# Recognition of a CYTH domain by a helical minibinder

A tyrosine in a surface loop of this target, a CYTH domain-containing protein from the FCB group, meets both helices of a 63-residue minibinder. Beside it, strands present leucines bordered by glutamates. All structures and binding outcomes here come from computation, not measurement.

Target sequence: MNFTEIERKFLVENTDFISQSYKSTVIIQAYLNSDPLRTVRVRIKGEKSYLTIKGKSEDGISRFEWEKEIPLSEAHALLPLCEPFPIEKTRYEVLVGQSLWEVDVFHGKNQGLILAEIELKDTEATFEKPDWIGKEVTAEACYYNSYLSKHPYNEWKSSKNTQKG

Starting design: MRRFFTVEELMRFLGQLYQFVISEYNAFKAKYGDDPRSRAIIELFESVLEAIIDLYRWLKRQQ

Co-folded model of the target and the binder:
């Protein structure tokens, strides 16, 4: 059992990933607590919903994670208690080479943002990049879900896009 | 004589299989998707694609 997961995150250049997937899943998520030392997240993913608690990783290898599926009615009851702003997105899955890509099309206050993620075995793993993959943003905190939930993309995208060129 | 596949080889094969099946699925839908009689075949394609991803995830956890 390996507790260390390495993820890389990319901006997406176009919508060609849609035809490379066979379904999409609506995700609504929000944070009862977005403190990175102790996040508490409510997520509705399709017809299932979850409550997730994560601690901070102090050694880079492991972190406390507790997740439980909860009834959809309870997720809906918890969402109004969450910190602003909920994240709404549609997730597509595409398998390319040895990599399962999860492509998130954001909606609402994050409209216009499309992000793709893959999980890698290690930092040296190679992978095939689909043609729709753009700039890597793995280290850019403004694209984290926890940041976006407090600072929606539409509140800063013009400033960053002007700065980025 | 047939050799055993490694987990990494199987995962790469699943990626290739996924790309083949998704291409055929899209072609079939484009040609026959408006015909109600095609629904069962479309659902079969989707079940195969889901199984490929499920098996890929299972193999990934073995690494």
């Amino acid at each position: 059992m390996n507790f260390t997961e390495i993820e890389r995150k990319f901006l997406v250049e176009n919508t060609d990933f849609i035809s490379q997937s066979y379904k999409s899943t609506v995700i609504i998520q929000a944070y009862l607590n977005s403190d990175p030392l102790r996040t508490v997240r409510v997520r509705i993913k399709g017809e299932k919903s979850y409550l997730t608690i994560k601690g901070k990783s102090e050694d880079g290898i492991s972190r406390f994670e507790w997740e439980k599926e909860i009834p959809l009615s309870e997720a809906h009851a918890l969402l109004p208690l969450c910190e602003p702003f909920p994240i709404e997105k549609t997730r597509y899955e595409v398998l390319v080479g040895q990599s399962l890509w999860e492509v998130d099309v954001f909606h609402g206050k994050n409209q216009g943002l499309i992000l793709a993620e893959i999980e890698l075995k290690d930092t040296e793993a190679t992978f095939e990049k689909p043609d729709w993959i753009g700039k890597e943003v793995t280290a850019e905190a403004c694209y984290y879900n926890s940041y976006l939930s407090k600072h929606p993309y539409n509140e800063w995208k013009s400033s960053k896009n002007t700065q980025k060129g | 004589m047939r050799r055993f596949f490694t987990v990494e080889e199987l995962m790469r094969f699943l990626g290739q299989l996924y790309q083949f099946v998704i291409s055929e699925y899209n072609a079939f839908k484009a040609k026959y998707g408006d015909d109600p009689r095609s629904r069962a075949i479309i659902e079969l394609f989707e079940s195969v694609l889901e199984a490929i991803i499920d098996l890929y995830r299972w193999l990934k956890r073995q690494q």

The tyrosine is target Y22, surrounded by binder I22, Y25, E46, L49 and E50. On binder helix 1, Y18, Q19 and N26 hydrogen-bond to the target's backbone. On helix 2, I53 and Y56 cover target L100, while R57 forms salt bridges with target E93 and E102. Each step modifies the current lead, the best design so far, and is judged against it.

## Step 1: I22L

The helix 1 substitution I22L is predicted to impair binding. Isoleucine lies against target Q20, S21 and Y22, whereas leucine keeps only Q20. Binder Y18 gains contact with target Y22 but loses its hydrogen bond to the Q20 backbone. The two side chains are isomers, so the position of the branch probably matters to this loop. I22 stays.

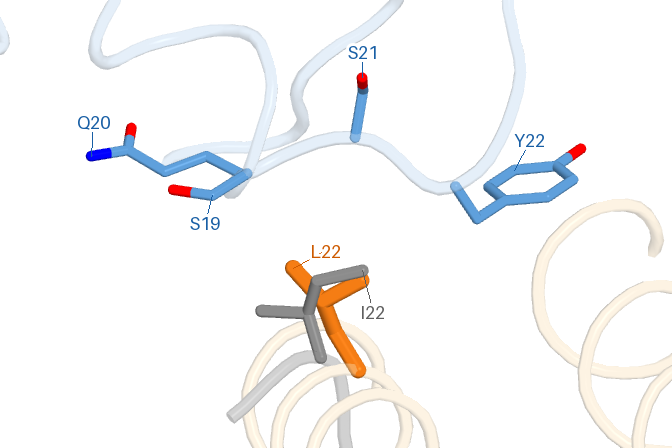
I22L beside target S19, Q20, S21 and Y22, with the old side chain gray, the new one orange and target residues blue. Throughout, dashed lines are the polar contacts of just the one model drawn; the discussion ignores those that don't recur across predictions.

## Step 2: Q19Y and Y25D

With Q19Y and Y25D in helix 1, predicted affinity decreases sharply. Binder Q19 hydrogen-bonds to the backbone of target L95, and binder Y25 rests against target Y22; neither replacement holds a lasting contact. A polar anchor and an aromatic contact disappear together, so their costs cannot be separated. The pair is discarded.

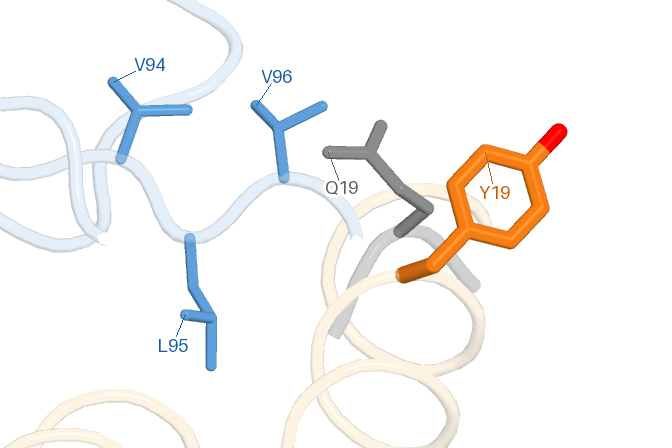
Q19Y near target V94, L95 and V96.

## Step 3: I53Y

A design carrying I53Y in helix 2 is predicted to bind worse. Tyrosine preserves the isoleucine's contact with target L100, extends to Y22, E93 and L95, and hydrogen-bonds to E93. Elsewhere, binder E8, E46 and Y56 lose contacts with target K121, Y22 and S99, respectively. Accommodating the ring may disturb the wider fit, and I53 is retained.

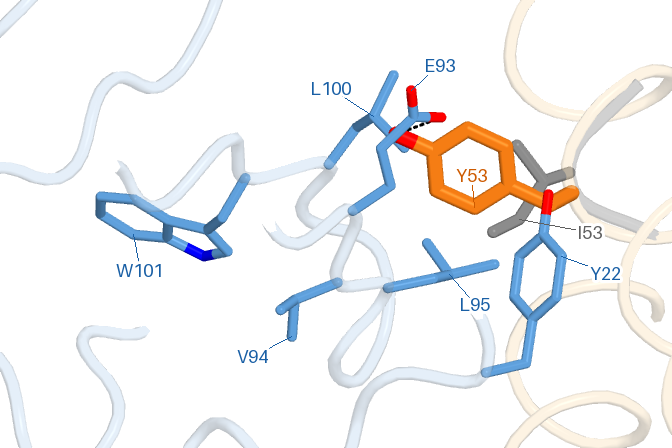
I53Y among target Y22, E93, L95 and L100.

## Step 4: S47E

S47E, in helix 2, leaves predicted affinity essentially unchanged. Neither serine nor glutamate consistently engages the target, which probably explains why the added charge matters little. The starting design remains the current lead.

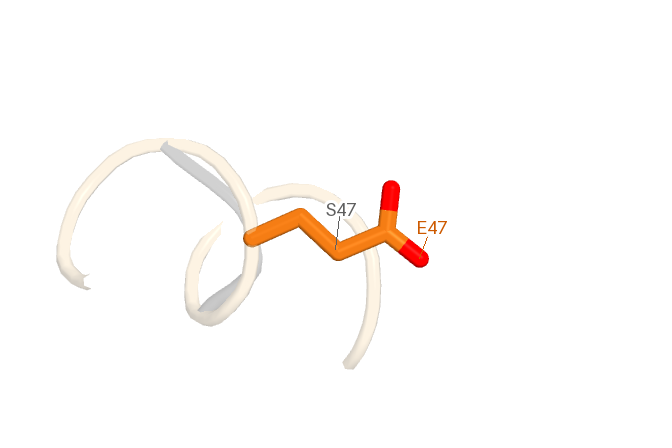
S47E, with no target residue near enough to be drawn.

## Step 5: Y18I and Q19V

Together, Y18I and Q19V make the design far less likely to bind, by the model. In the current lead, binder Y18 hydrogen-bonds to the backbone of target Q20 and E93, and binder Q19 to that of L95. Aliphatic side chains cannot make these bonds, a plausible reason why the variant has no reliable placement on the target. Neither helix 1 substitution is kept.

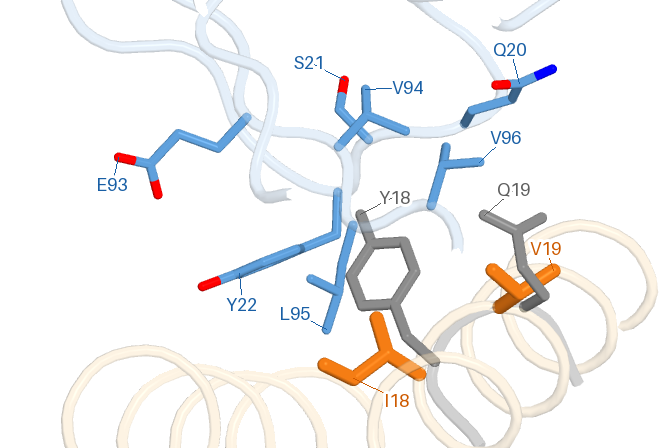
Y18I and Q19V overlaid on the earlier design's pose, near target Q20, E93 and L95.

## Step 6: I52R

The predicted effect of I52R, in helix 2, is strongly negative. Isoleucine only grazes target L95, yet the arginine variant finds no convincing bound arrangement. The lost contact hardly explains this; a long, charged side chain may be intruding on nonpolar packing at the interface or within the binder. I52 remains.

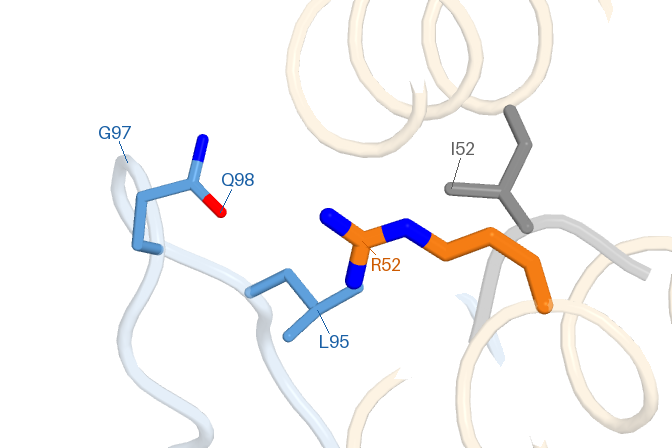
I52R near target L95, G97 and Q98.

## Step 7: Q19Y and I22S

Combining Q19Y with I22S in helix 1 is predicted to impair binding severely. The substitutions remove the amide that bonds to the backbone of target L95 and the branched hydrocarbon that fits against target Q20, S21 and Y22. Either loss could contribute, and the modelled complex is too uncertain to show new contacts. Both substitutions are dropped.

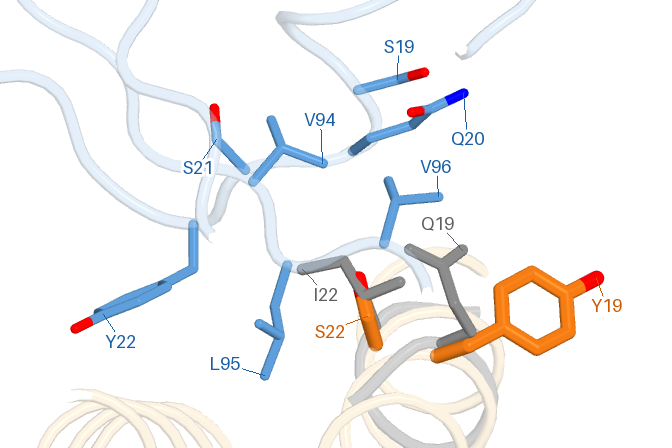
Q19Y and I22S overlaid on the earlier design's pose, beside target Q20, S21, Y22 and L95.

## Step 8: E46R and Y56W

With E46R and Y56W in helix 2, the design is predicted to bind about as well as before. Binder R46 still meets target Y22, and binder W56 covers target L95, Q98, S99 and L100 as tyrosine does. Hydrogen bonds to the backbone of target L100 and E119 disappear, while binder E50 gains a salt bridge with target K23. Gains and losses may cancel, and the pair is not adopted.

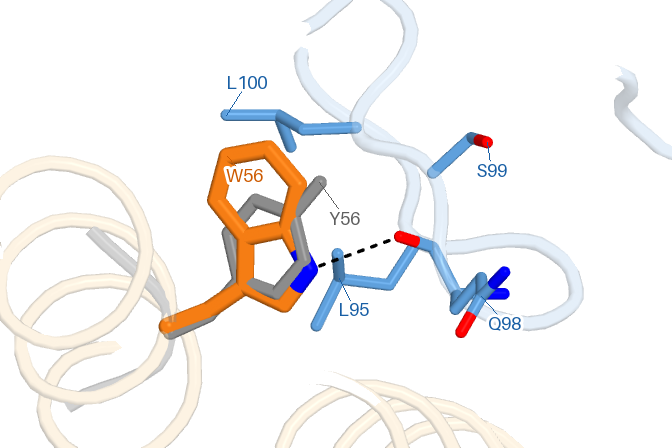
Y56W against target L95, Q98, S99 and L100.

## Step 9: Y56W

With Y56W alone, predicted affinity increases. Tryptophan keeps the packing against target L95, Q98, S99 and L100 and the hydrogen bond to the Q98 backbone. The bond to the L100 backbone is lost, as is that from binder K60 to target E119. The broader indole probably compensates by covering the leucines more fully. By comparison, E46R appears to offset this benefit in step 8. The Y56W variant becomes the current lead.

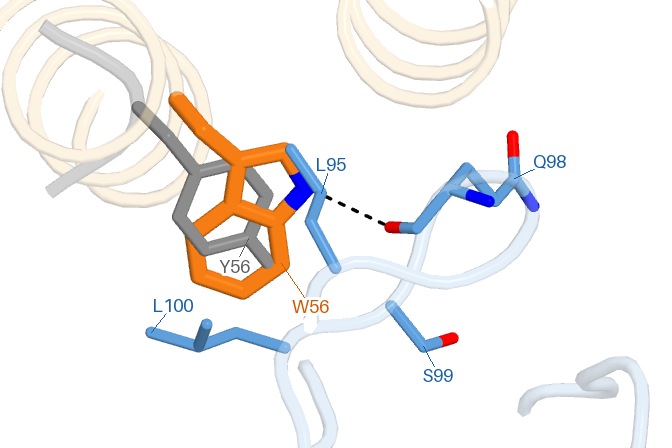
Y56W with target L95 and the Q98 to L100 segment.

## Step 10: R12D

R12D, in helix 1, has a negative predicted effect. Both arginine and aspartate lie against target Q98, so the contacts do not explain the difference. One possibility is that a negative charge is less welcome in the vicinity of target E128. R12 is kept.

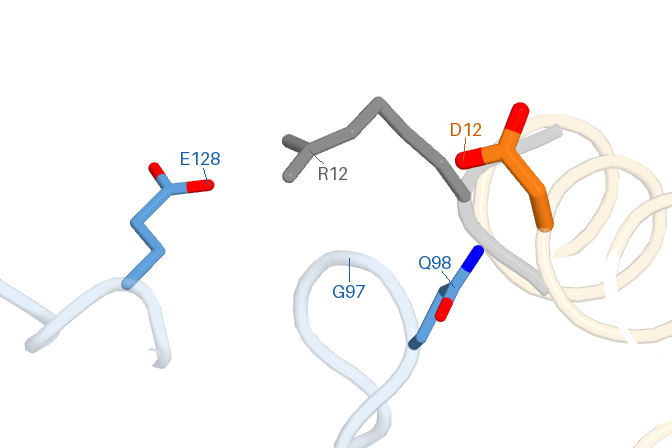
R12D near target G97, Q98 and E128.

## Step 11: Y18E

The Y18E variant is predicted to bind far worse, and its position on the target is unresolved. From helix 1, tyrosine links the backbones of target Q20 and E93 while leaning on L95. Glutamate lacks the ring and would bring negative charge toward backbone carbonyls, which need a hydrogen-bond donor. This single substitution points to binder Y18 as an anchor, and the tyrosine stays.

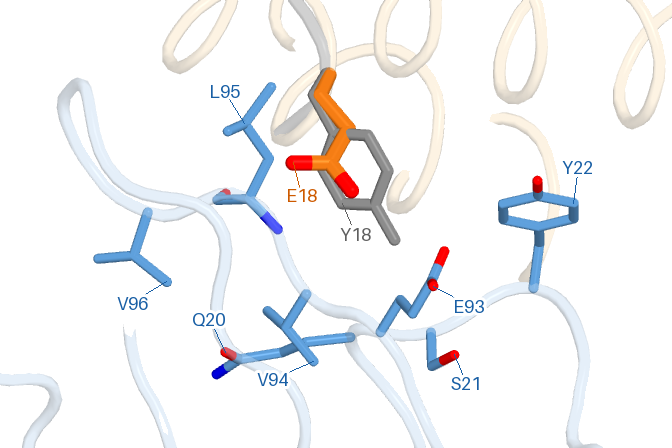
Y18E overlaid on the earlier design's pose, among target Q20, Y22, E93 and L95.

## Step 12: I53W

Predicted affinity decreases steeply with I53W. Isoleucine sits against target L100, whereas the tryptophan variant yields no dependable complex. Taken with I53Y, this suggests that the space between helix 2 and the target's strands suits a compact side chain better than an aromatic ring. The current lead is unchanged.

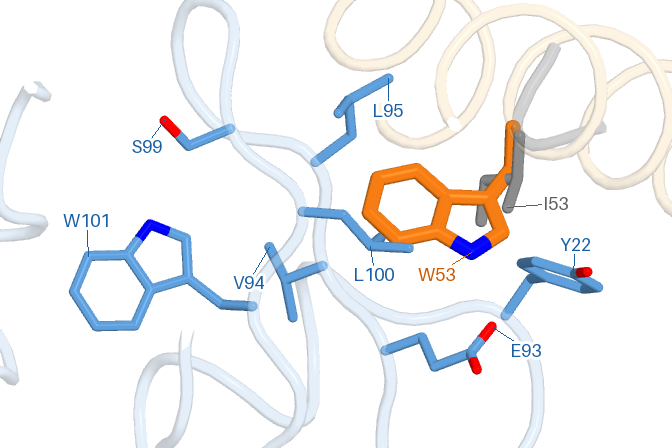
I53W overlaid on the earlier design's pose, facing target Y22, E93, L95 and L100.

## Step 13: E8S and K60W

E8S in helix 1 and K60W in helix 2 are together predicted to improve binding. In the current lead, binder E8 and K60 only brush target Q98 and E119, respectively. Serine now hydrogen-bonds to Q98, while tryptophan spreads over target E119, L120 and K121 and bonds to K121 through its own backbone.

Glutamate and lysine have hydrocarbon stems, so even this charged patch can support an indole. Either substitution may supply the gain, which comes despite binder R57 approaching the like-charged target K45. Both are carried forward.

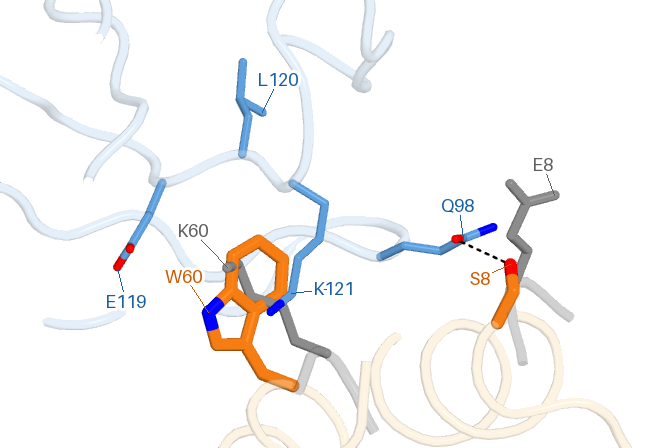
K60W and E8S with target Q98, E119, L120 and K121.

## Step 14: W60Q

W60Q makes the design less likely to bind, by the model. Where tryptophan covers target E119, L120 and K121, glutamine merely skims them. Since binder S8 is unchanged, the comparison suggests that the ring's packing has value of its own. W60 is retained.

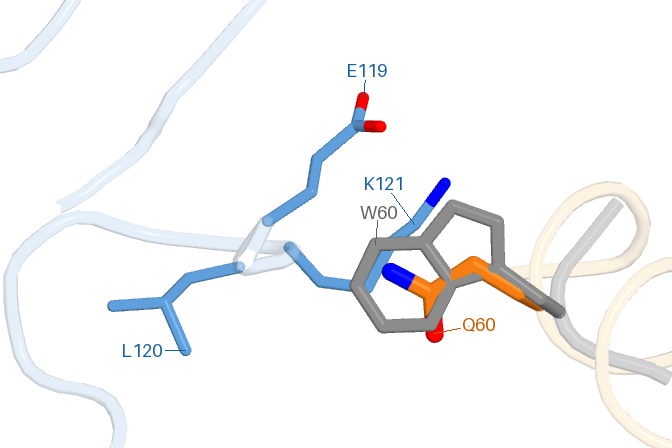
W60Q beside target E119, L120 and K121.

## Step 15: W60D

For W60D, the predicted effect is negative. Aspartate keeps the backbone hydrogen bond to target K121 and adds a salt bridge to it, and binder R57 is no longer close to target K45. These seemingly favorable electrostatics apparently cannot replace the indole's broad contact, and the current lead stands.

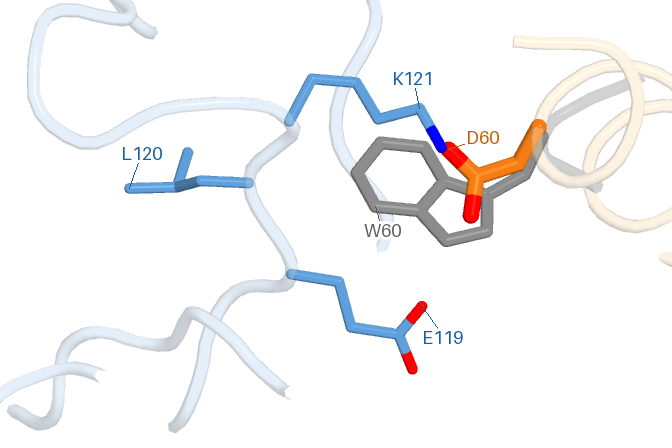
W60D near target E119, L120 and K121.

## Step 16: R12D and G15A

When R12D accompanies G15A in helix 1, predicted affinity decreases. Aspartate hydrogen-bonds to target Q98, and alanine presses against target L95 and G97, which glycine scarcely reaches. However, binder Y18 loses its bond to the backbone of target E93, and binder W56 switches its hydrogen bond from the backbone of target Q98 to G97. R12D is already unfavorable alone in step 10, so the alanine's share is uncertain. Neither is kept.

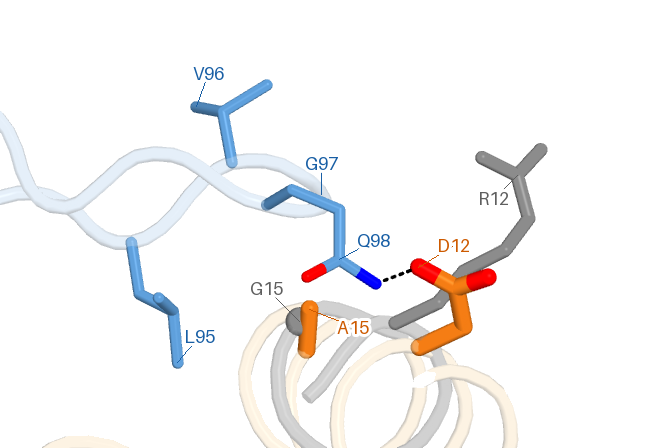
G15A and R12D along target L95, V96, G97 and Q98.

## Step 17: G15A and Q19R

The pairing of G15A and Q19R is predicted to impair binding. Alanine again meets target L95 and G97, while arginine gives up the glutamine's bond to the L95 backbone without finding a stable partner. As in step 16, binder Y18 and W56 lose their bonds to target E93 and Q98. The recurrence hints that the added methyl shifts the interface, although G15A is not tested alone. The pair is set aside.

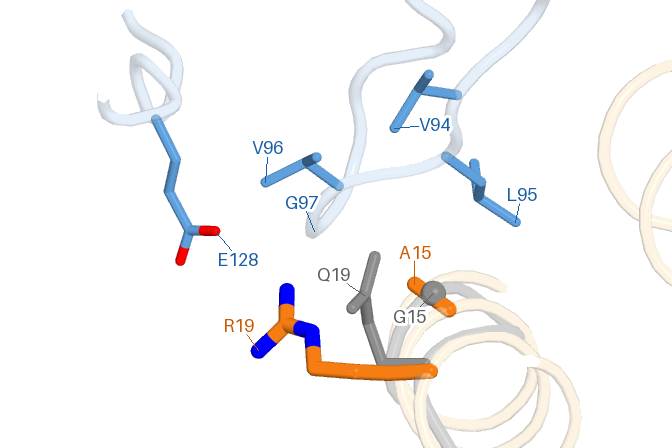
G15A and Q19R near target V94, L95, G97 and E128.

## Step 18: W60N

With W60N, the design is predicted to bind worse. The backbone hydrogen bond to target K121 survives, but the packing across E119, L120 and K121 does not. Like glutamine and aspartate, asparagine probably offers too little nonpolar surface here, and W60 stays.

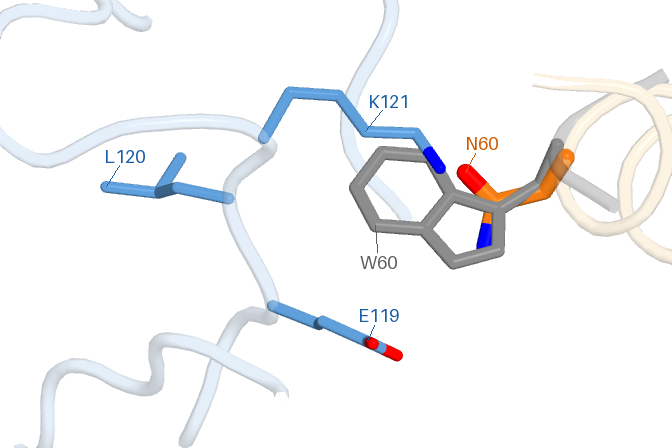
W60N alongside target E119, L120 and K121.

## What the target wants from a binder

The best design overall is that of step 13, carrying E8S, Y56W and K60W. It is predicted to bind far better than the starting design, and its interface is modelled with confidence.

Final design: MRRFFTVSELMRFLGQLYQFVISEYNAFKAKYGDDPRSRAIIELFESVLEAIIDLWRWLWRQQ

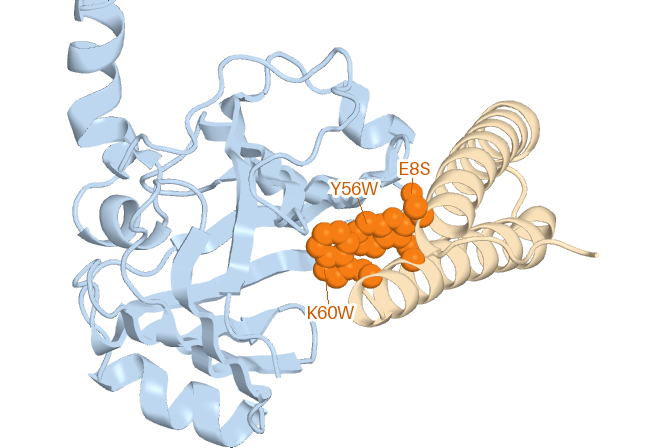
The final complex, with the target pale blue, the binder pale orange and the side chains from E8S, Y56W and K60W as orange spheres.

On binder helix 1, the predictions favor side chains that hydrogen-bond to the target's backbone, with tyrosine at 18 and probably glutamine at 19, although the latter is changed only in pairs. Position 22 prefers isoleucine to leucine against the loop bearing target Y22, a residue also enclosed by binder Y25, E46, L49 and E50. Near target Q98, arginine is favored over aspartate at binder position 12, and serine at 8 adds a hydrogen bond of unknown individual worth.

On helix 2, they favor tryptophan at 56, over target L95 and L100, and at 60, over target E119 to K121. Between them, binder R57 pairs with target E93 and E102, though its importance is untested. Binder positions 52 and 53 appear to need compact, nonpolar side chains.

The predictions argue against glutamate at binder position 18, arginine at 52, large rings at 53, smaller polar residues at 60 and, tentatively, enlarging G15. Extra contacts alone are a poor guide, since a substitution can add them locally while weakening the predicted fit as a whole.